# Shaping an antibody Fv against a HEPN domain

A protein surface rich in polar groups poses a chemical problem: a binder must displace water, replace the hydrogen bonds that water supplied, and still fit the nonpolar patches in between. The target here, a HEPN domain-containing protein from Segatella, presents such a site, with hydroxyls, amides and charges spread over helices and loops. Every structure and binding outcome below comes from computational prediction, and none has been measured.

Target sequence: MKNGYVETAANRLYYAAYYAVSALLISYKYEASTHNGVIQMFGKVFLRNNIIDKKYGKTFNQLFSLRLTGDYEDRHILDMETEVLPLVEPAKELIDLVSEMAKKQLKELTL

Starting Fv: VH: EVQLQQSGAELVKPGASVKLSCTASGFTITDYHMHWVKQRPEKGLEWIGRIHPENGNIKYDPKFQDKATITADTSSNTAYLQLSSLTSEDTAVYYCAGDDDLGMKYWGQGTTLTVSS VL: DIQMTQSPASLSASVGETVTITCRASGNIGNKLAWYQQKQGKSPQLLVYNADLLADGVPSRFSGSGSGTQYSLKINSLQPEDFGSYYCQHYYSGSFTFGGGTKLEIK

The predicted pose of the binder on its target:
């Protein structure tokens, strides 16, 4: 069975989103270098101010939860069809949105 | 429930070394920076340093560069502070704190270190 | 390294009064400043981060302000539970430096 494949896929999906959100925060001059810090600052800066739709915060939190299971969870086996695959398209939408916003913001900083 | 549980009070002789521990529950230290802070009554709060447990990066205040060694064990969810060549100036309460880039939001209860002959 | 000068060192005020504590940095810290409260015999507690953002669960009578090198913590309508020590702390450029503290005594 390919349980390690499912957990690897979940982990990679999370880190793709994490790095995209981190880049957005950096482009707005926010320093976040911890997983929890990136999640919290994304919420406080972009979600609470309605700059980004709250559904993307839900997606990011769901991906974070899968990362905890995939990295060191010893008792929960991730299910590809019900837990990982349904997040693939929402994750791509999140990544595309925040990456485009970060590119726009970096142009304004002339960096 | 989030908690940082620190090791018990220490009474040690000058010149010795001591290792203090700080175990997290309710969160994993790899999602945080873990800080150590010294407090003597007349000096207020002094930052010693911090570790990023996921990547192992450590930063110290220059005053503590040769005094303190900060480590972490992610498998036990524990941060450590080792103090060497102890003197009476090291007598203080030592706090650990968890910081998720939004300030040091979780604090341990403190460990009292007494350095005495 | 950036030094933090916190004033006053001590302050007495009555319940219901408004007080302000200040911190001055020796160089621009880009709003990377936090405020902590420490009640006697207890661990510090975070009040404010990023100069003006209130930590979760902190009463709205606390507010932070400032930019550049000048920062303030304001406590409106003091309550008996507000007495204790207050510390500012910068975290600019990977360095973490506390101010000298302010002891707030309630008359």
């Amino acid at each position: 069975m390919k349980n390690g494949y499912v957990e690897t896929a979940a982990n990679r999906l999370y880190y793709a989103a994490y790095y995209a959100v981190s880049a957005l925060l950096i482009s707005y001059k926010y320093e976040a270098s911890t997983h929890n810090g990136v999640i919290q600052m994304f919420g406080k800066v972009f979600l609470r101010n309605n700059i980004i739709d709250k559904k993307y915060g839900k997606t990011f939190n769901q991906l974070f939860s899968l990362r905890l299971t995939g990295d060191y969870e010893d008792r929960h086996i991730l299910d590809m069809e019900t837990e990982v695959l349904p997040l693939v398209e929402p994750a791509k939408e999140l990544i595309d949105l925040v990456s485009e916003m970060a590119k726009k913001q970096l142009k304004e900083l002339t960096l | 429930e989030v908690q940082l549980q620190q090791s018990g009070a220490e009474l040690v002789k000058p010149g010795a070394s001591v290792k203090l521990s700080c175990t997290a529950s309710g969160f994993t230290i790899t999602d945080y920076h873990m800080h150590w802070v010294k407090q003597r009554p007349e000096k207020g709060l002094e930052w010693i340093g911090r570790i990023h447990p996921e990547n192992g990066n450590i930063k110290y205040d220059p005053k503590f560069q040769d005094k303190a060694t900060i480590t972490a064990d992610t498998s036990s969810n524990t941060a450590y502070l080792q103090l060497s060549s102890l003197t009476s100036e090291d007598t203080a309460v030592y706090y650990c704190a968890g910081d998720d880039d939004l300030g040091m939001k979780y604090w341990g209860q403190g460990t009292t270190l007494t350095v005495s002959s | 390294d950036i030094q933090m000068t916190q004033s006053p060192a001590s302050l007495s005020a009555s319940v219901g009064e408004t007080v302000t504590i200040t911190c001055r940095a020796s160089g621009n810290i880009g709003n990377k400043l936090a405020w902590y409260q420490q009640k006697q015999g207890k661990s510090p507690q975070l009040l404010v981060y990023n100069a003006d953002l209130l930590a979760d669960g902190v009463p709205s009578r606390f507010s932070g302000s400032g930019s550049g090198t000048q920062y303030s913590l304001k406590i409106n309508s003091l309550q008996p539970e507000d007495f204790g020590s207050y510390y500012c702390q910068h975290y600019y450029s990977g360095s973490f430096t506390f101010g000298g503290g302010t002891k707030l005594e309630i008359k």

Residues are numbered sequentially along each chain, without an antibody numbering scheme. Binder residues are marked heavy-chain or light-chain. Each step mutates the incumbent, the best design so far, and is judged against it.

## Step 1: Heavy-chain D31R + light-chain Y49F

Heavy-chain D31R + light-chain Y49F, within the binding region, is predicted to strongly disfavor binding. In the starting design, heavy-chain D31 of CDR-H1 lies against target H35 and F64 and forms a salt bridge with target R67, while light-chain Y49, a framework residue, rests on target K44. The mutant has no reliable docked arrangement. An arginine facing R67 would turn attraction into repulsion, a plausible cause, although the lost tyrosine hydroxyl may also matter.

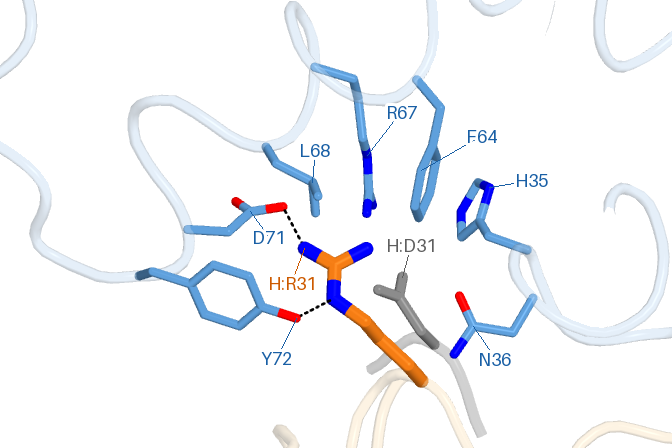
Heavy-chain D31R near target H35, F64 and R67, with the old side chain gray, the new one orange and target residues blue. These views use one predicted model apiece and draw its polar contacts as dashes; a bond that most other predictions lack is treated as absent in the text.

## Step 2: Heavy-chain L102M

With heavy-chain L102M in place, the target is predicted to be engaged better than by the incumbent. This CDR-H3 position meets target Q40, M41 and K44 both before and after the mutation, while light-chain Y49 largely loses touch with K44. The contacts alone do not explain the gain, but flexible, unbranched methionine may settle against these long helical side chains more easily than leucine. The mutant becomes the incumbent.

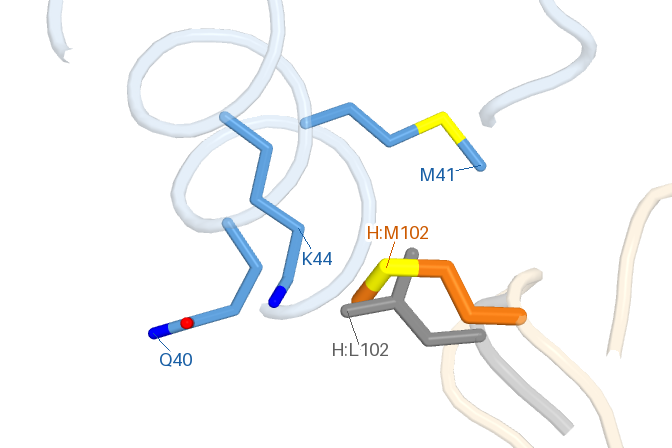
Heavy-chain L102M beside target Q40, M41 and K44.

## Step 3: Heavy-chain E54L + D101E + light-chain K32R

Upon heavy-chain E54L + D101E + light-chain K32R, the modelled complex forms far less readily. In the incumbent, heavy-chain E54 of CDR-H2 hydrogen-bonds to target Y15 and H35. Heavy-chain D101 of CDR-H3 nestles against target A32, S33, T34 and G37, bonding to both the backbone and side chains of S33 and T34. Light-chain K32 touches target E31.

No dependable pose remains. Leucine cannot supply the bonds of E54, and glutamate may carry its carboxylate too far to replace D101, but the three effects cannot be separated.

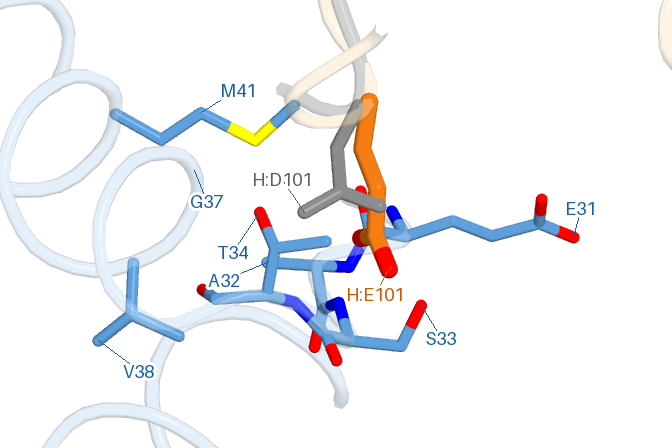
Heavy-chain D101E laid onto the incumbent's pose, near target A32, S33, T34 and G37.

## Step 4: Light-chain D56F

The light-chain D56F mutation compromises predicted affinity. This CDR-L2 aspartate forms a salt bridge with target K44 in the starting model, but it has no steady target contact in the incumbent, and phenylalanine makes none either. Direct contacts therefore offer no explanation, and the L102M design stays.

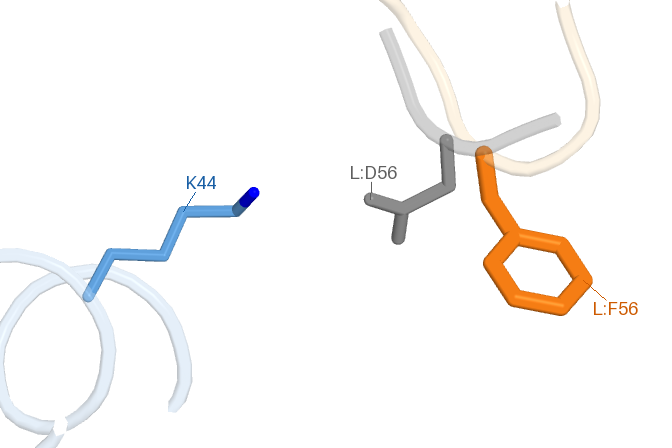
Light-chain D56F and target K44.

## Step 5: Heavy-chain D31Y + D100E

Heavy-chain D31Y + D100E is expected to weigh heavily against binding. Besides its contacts with target H35, F64 and R67, the incumbent's D31 makes a backbone hydrogen bond to target N36, and D100 of CDR-H3 also bonds to N36. The mutant cannot be placed with confidence. A bulky ring and a lengthened acid may crowd this region, though either alone could be responsible.

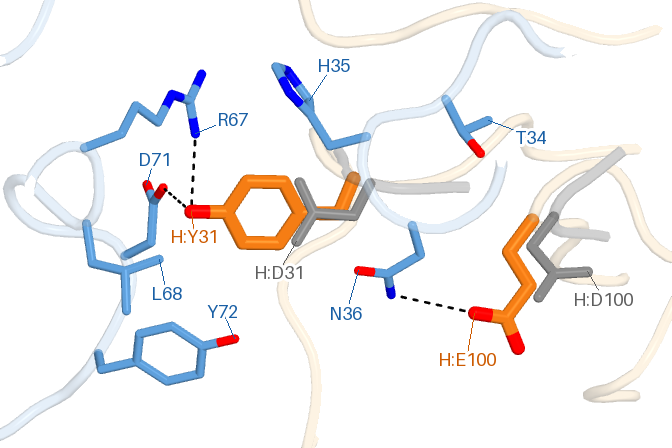
Heavy-chain D31Y + D100E around target H35, N36 and R67.

## Step 6: Heavy-chain D101L

With heavy-chain D101L in place, predicted engagement is far worse than the incumbent's. Leucine roughly resembles aspartate in shape, but its side chain cannot accept hydrogen bonds from target S33 and T34, and the model finds no convincing pose. This single mutation isolates D101 as important. The likely lesson is that covering polar groups without giving them partners is costly.

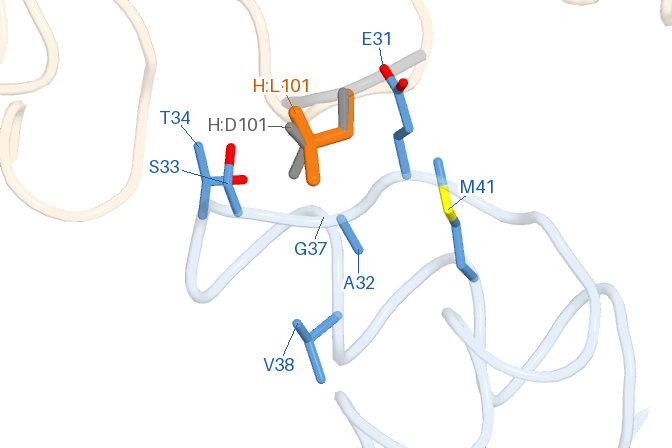
Heavy-chain D101L superimposed on the incumbent's pose, beside target S33, T34 and G37.

## Step 7: Heavy-chain D101S + light-chain Y49Q

Upon heavy-chain D101S + light-chain Y49Q, the complex is predicted to form much less readily, and its geometry becomes uncertain. Serine is polar, but one short hydroxyl probably cannot reproduce the carboxylate's network with target S33 and T34. Light-chain Y49 only grazes target K44 in the incumbent, which points suspicion toward D101S without clearing Y49Q.

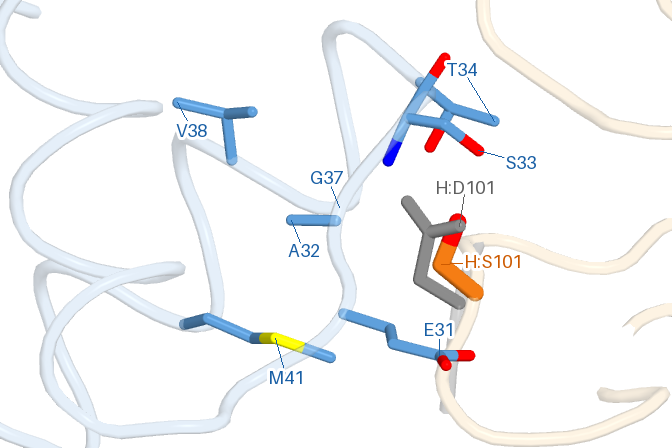
Heavy-chain D101S laid onto the incumbent's pose, near target A32, S33 and T34.

## Step 8: Heavy-chain H52I + E54R

The heavy-chain H52I + E54R pair severely compromises computed affinity. In CDR-H2, H52 hydrogen-bonds to the backbone of target S33, while E54 bonds to target Y15 and H35. Isoleucine has no polar side-chain group, and arginine would bring positive charge near target R67. Either could account for the absence of a trustworthy pose.

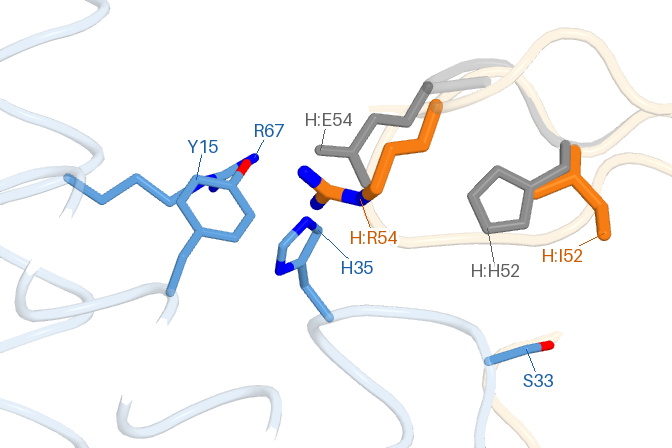
Heavy-chain H52I + E54R placed on the incumbent's pose, with target Y15, S33, H35 and R67.

## Step 9: Heavy-chain E54K + M102L

Heavy-chain E54K + M102L strongly disfavors binding in the prediction, which settles on no clear pose. Leucine at heavy-chain 102 already docks against target Q40, M41 and K44 in the starting design, so the reversion is unlikely to explain so large a loss. The probable cause is E54K, which replaces a hydrogen-bond acceptor beside target Y15 and H35 with a positively charged donor.

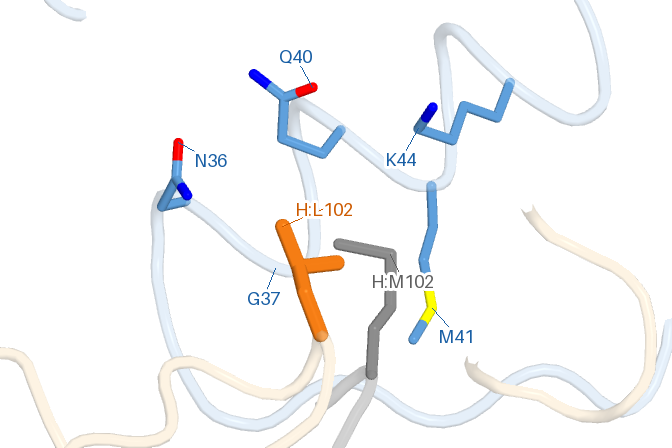
Heavy-chain M102L near target Q40, M41 and K44.

## Step 10: Heavy-chain E54T + D101M + light-chain K32F

With heavy-chain E54T + D101M + light-chain K32F in place, the target is expected to be engaged far worse than by the incumbent. Threonine may fall short of target Y15 and H35, methionine is a poor hydrogen-bond partner for target S33 and T34, and phenylalanine removes the positive charge beside target E31. No credible complex emerges, and the blame cannot be apportioned.

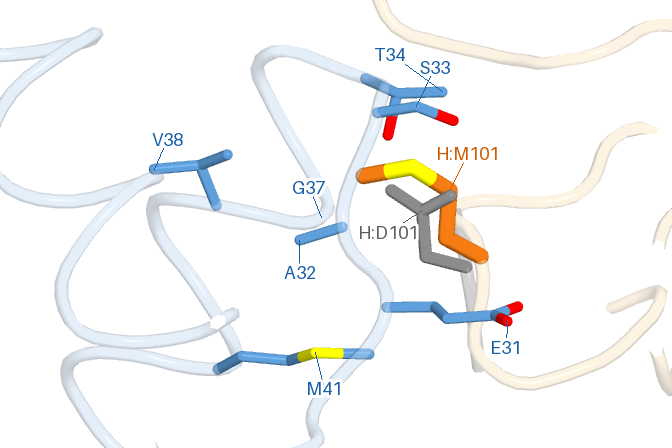
Heavy-chain D101M overlaid on the incumbent's pose, beside target A32, S33 and T34.

## Step 11: Heavy-chain H52N + M102L

Upon heavy-chain H52N + M102L, the modelled complex forms less readily. Leucine retains the contacts with target Q40, M41 and K44, whereas asparagine only brushes target S33 and loses histidine's bond to its backbone. Because the reversion undoes the gain of step 2, the cost of H52N itself is uncertain. The L102M design remains the incumbent.

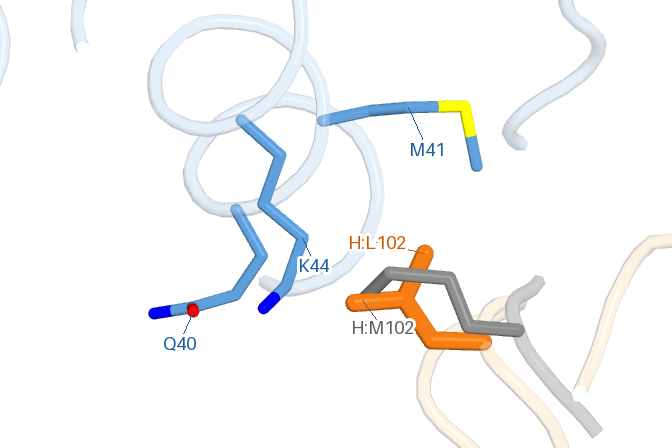
Heavy-chain M102L against target Q40, M41 and K44.

## Step 12: Heavy-chain Y32Q + D101P + light-chain Y49A

The heavy-chain Y32Q + D101P + light-chain Y49A combination sharply reduces predicted affinity and leaves the pose unresolved. It removes the CDR-H1 tyrosine that lies against and bonds to target N36, the carboxylate that holds target S33 and T34, and a marginal contact with target K44. Proline also constrains the CDR-H3 backbone. Given step 6, losing D101 could suffice, so little is learned about either tyrosine.

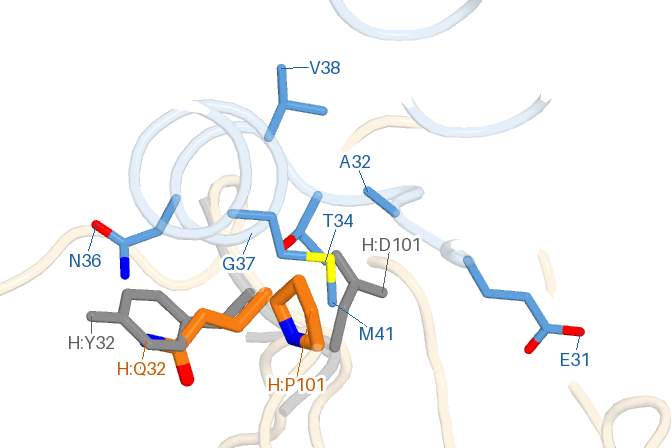
Heavy-chain Y32Q + D101P laid onto the incumbent's pose, near target T34, N36 and G37.

## Step 13: Heavy-chain D31A + light-chain D56H

Heavy-chain D31A + light-chain D56H has a roughly neutral influence on predicted binding. Alanine gives up the salt bridge to target R67 and the contact with target H35, yet keeps the backbone bond to N36 and still touches F64. Light-chain 56 has no lasting target contact as either residue. Unless the mutations offset each other, the salt bridge is dispensable, suggesting that any harm from D31R or D31Y reflects added bulk or positive charge. The incumbent is retained.

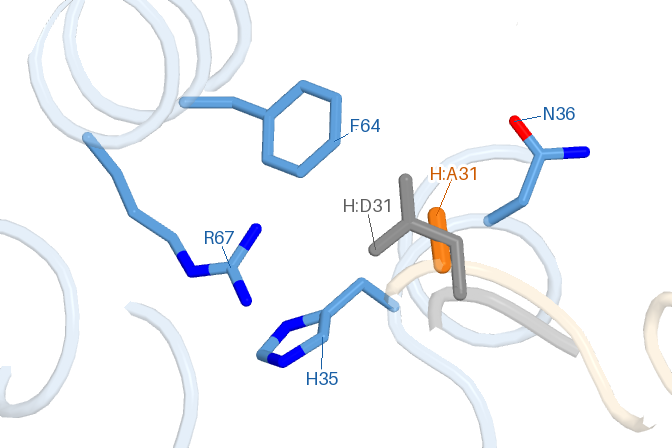
Heavy-chain D31A with target H35, N36, F64 and R67.

## Step 14: Heavy-chain T28R + D31N

With heavy-chain T28R + D31N in place, predicted engagement is better than the incumbent's. Asparagine, similar in size to aspartate, preserves the contacts with target H35, N36 and F64 and meets R67 through a hydrogen bond instead of a salt bridge. Nearby in CDR-H1, position 28 trades a glancing contact with target Y72 for one with T69. These modest changes do not reveal which mutation supplies the gain, and both are carried forward.

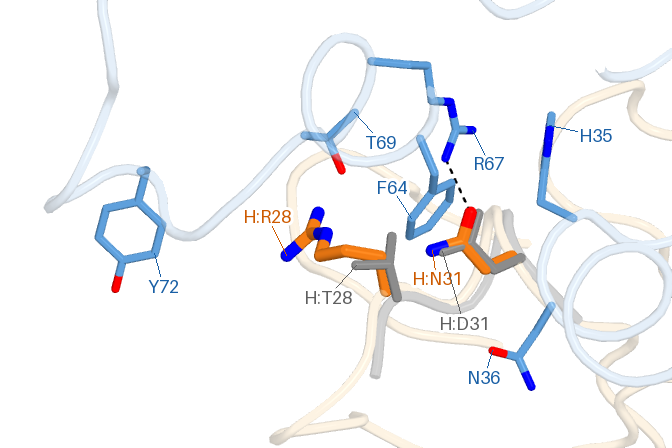
Heavy-chain T28R + D31N near target H35, F64, R67, T69 and Y72.

## Step 15: Heavy-chain T30V + Y32F + H33Y

Upon heavy-chain T30V + Y32F + H33Y, all in CDR-H1, the complex is predicted to form more readily. T30 only skims target H35, R67 and T69, whereas valine sits against target Y72. Phenylalanine loses tyrosine's hydrogen bond to target N36 but stays in contact with it. Y33 keeps histidine's bond to target S33 and contact with T34, and adds packing against S33. Closer packing may outweigh the lost bond, though no single mutation can be credited. All three are kept.

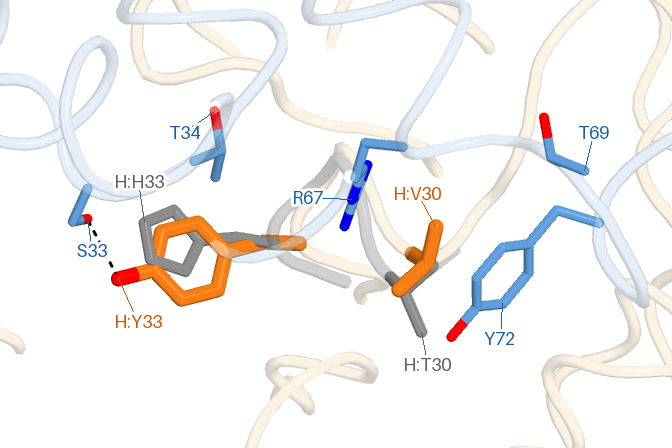
Heavy-chain T30V + H33Y with target S33, T34 and Y72.

## The resulting design

The best design carries heavy-chain T28R + T30V + D31N + Y32F + H33Y + L102M and an unchanged light chain. Its predicted binding is far better than that of the start, although the interface is modelled with only moderate confidence.

Final Fv: VH: EVQLQQSGAELVKPGASVKLSCTASGFRIVNFYMHWVKQRPEKGLEWIGRIHPENGNIKYDPKFQDKATITADTSSNTAYLQLSSLTSEDTAVYYCAGDDDMGMKYWGQGTTLTVSS VL: DIQMTQSPASLSASVGETVTITCRASGNIGNKLAWYQQKQGKSPQLLVYNADLLADGVPSRFSGSGSGTQYSLKINSLQPEDFGSYYCQHYYSGSFTFGGGTKLEIK

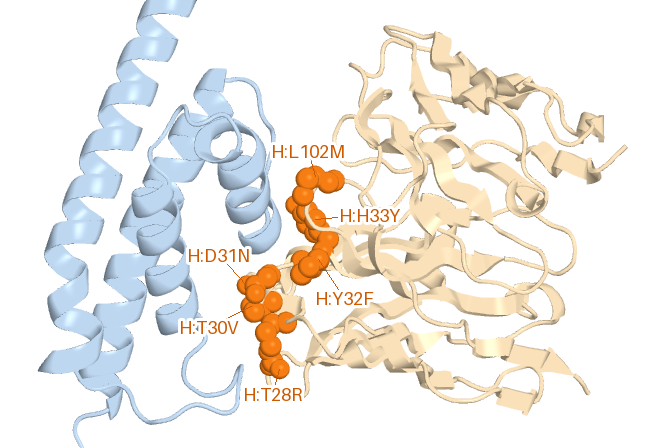
The whole final complex, with the target pale blue, the binder pale orange and side chains that differ from the start as orange spheres.

## What the target wants from a binder

The predictions favor a polar core with precise reach. Its best-supported element is heavy-chain D101, whose short carboxylate engages target S33 and T34. Heavy-chain E54 supplies an acid for target Y15, H35 and, in the final model, R67. Heavy-chain H52 bonds to the backbone of target S33, and heavy-chain D100 to target N36. Keeping these three is favored, although they are mutated only in combinations.

Around this core, the models prefer methionine to leucine at heavy-chain 102, against target Q40, M41 and K44. In CDR-H1 they favor a compact residue at 31, which need not be charged, aromatic rings at 32 and 33, and R28 and V30 against target Y72. Light-chain K32 and D56 pair with target E31 and K44 in the final model, though these salt bridges come and go between designs.

The predictions argue against replacing heavy-chain D101 and against phenylalanine at light-chain 56. More tentatively, they warn against bulky residues at heavy-chain 31, lengthening heavy-chain D100, and positive charge at heavy-chain 31 or 54, close to target R67.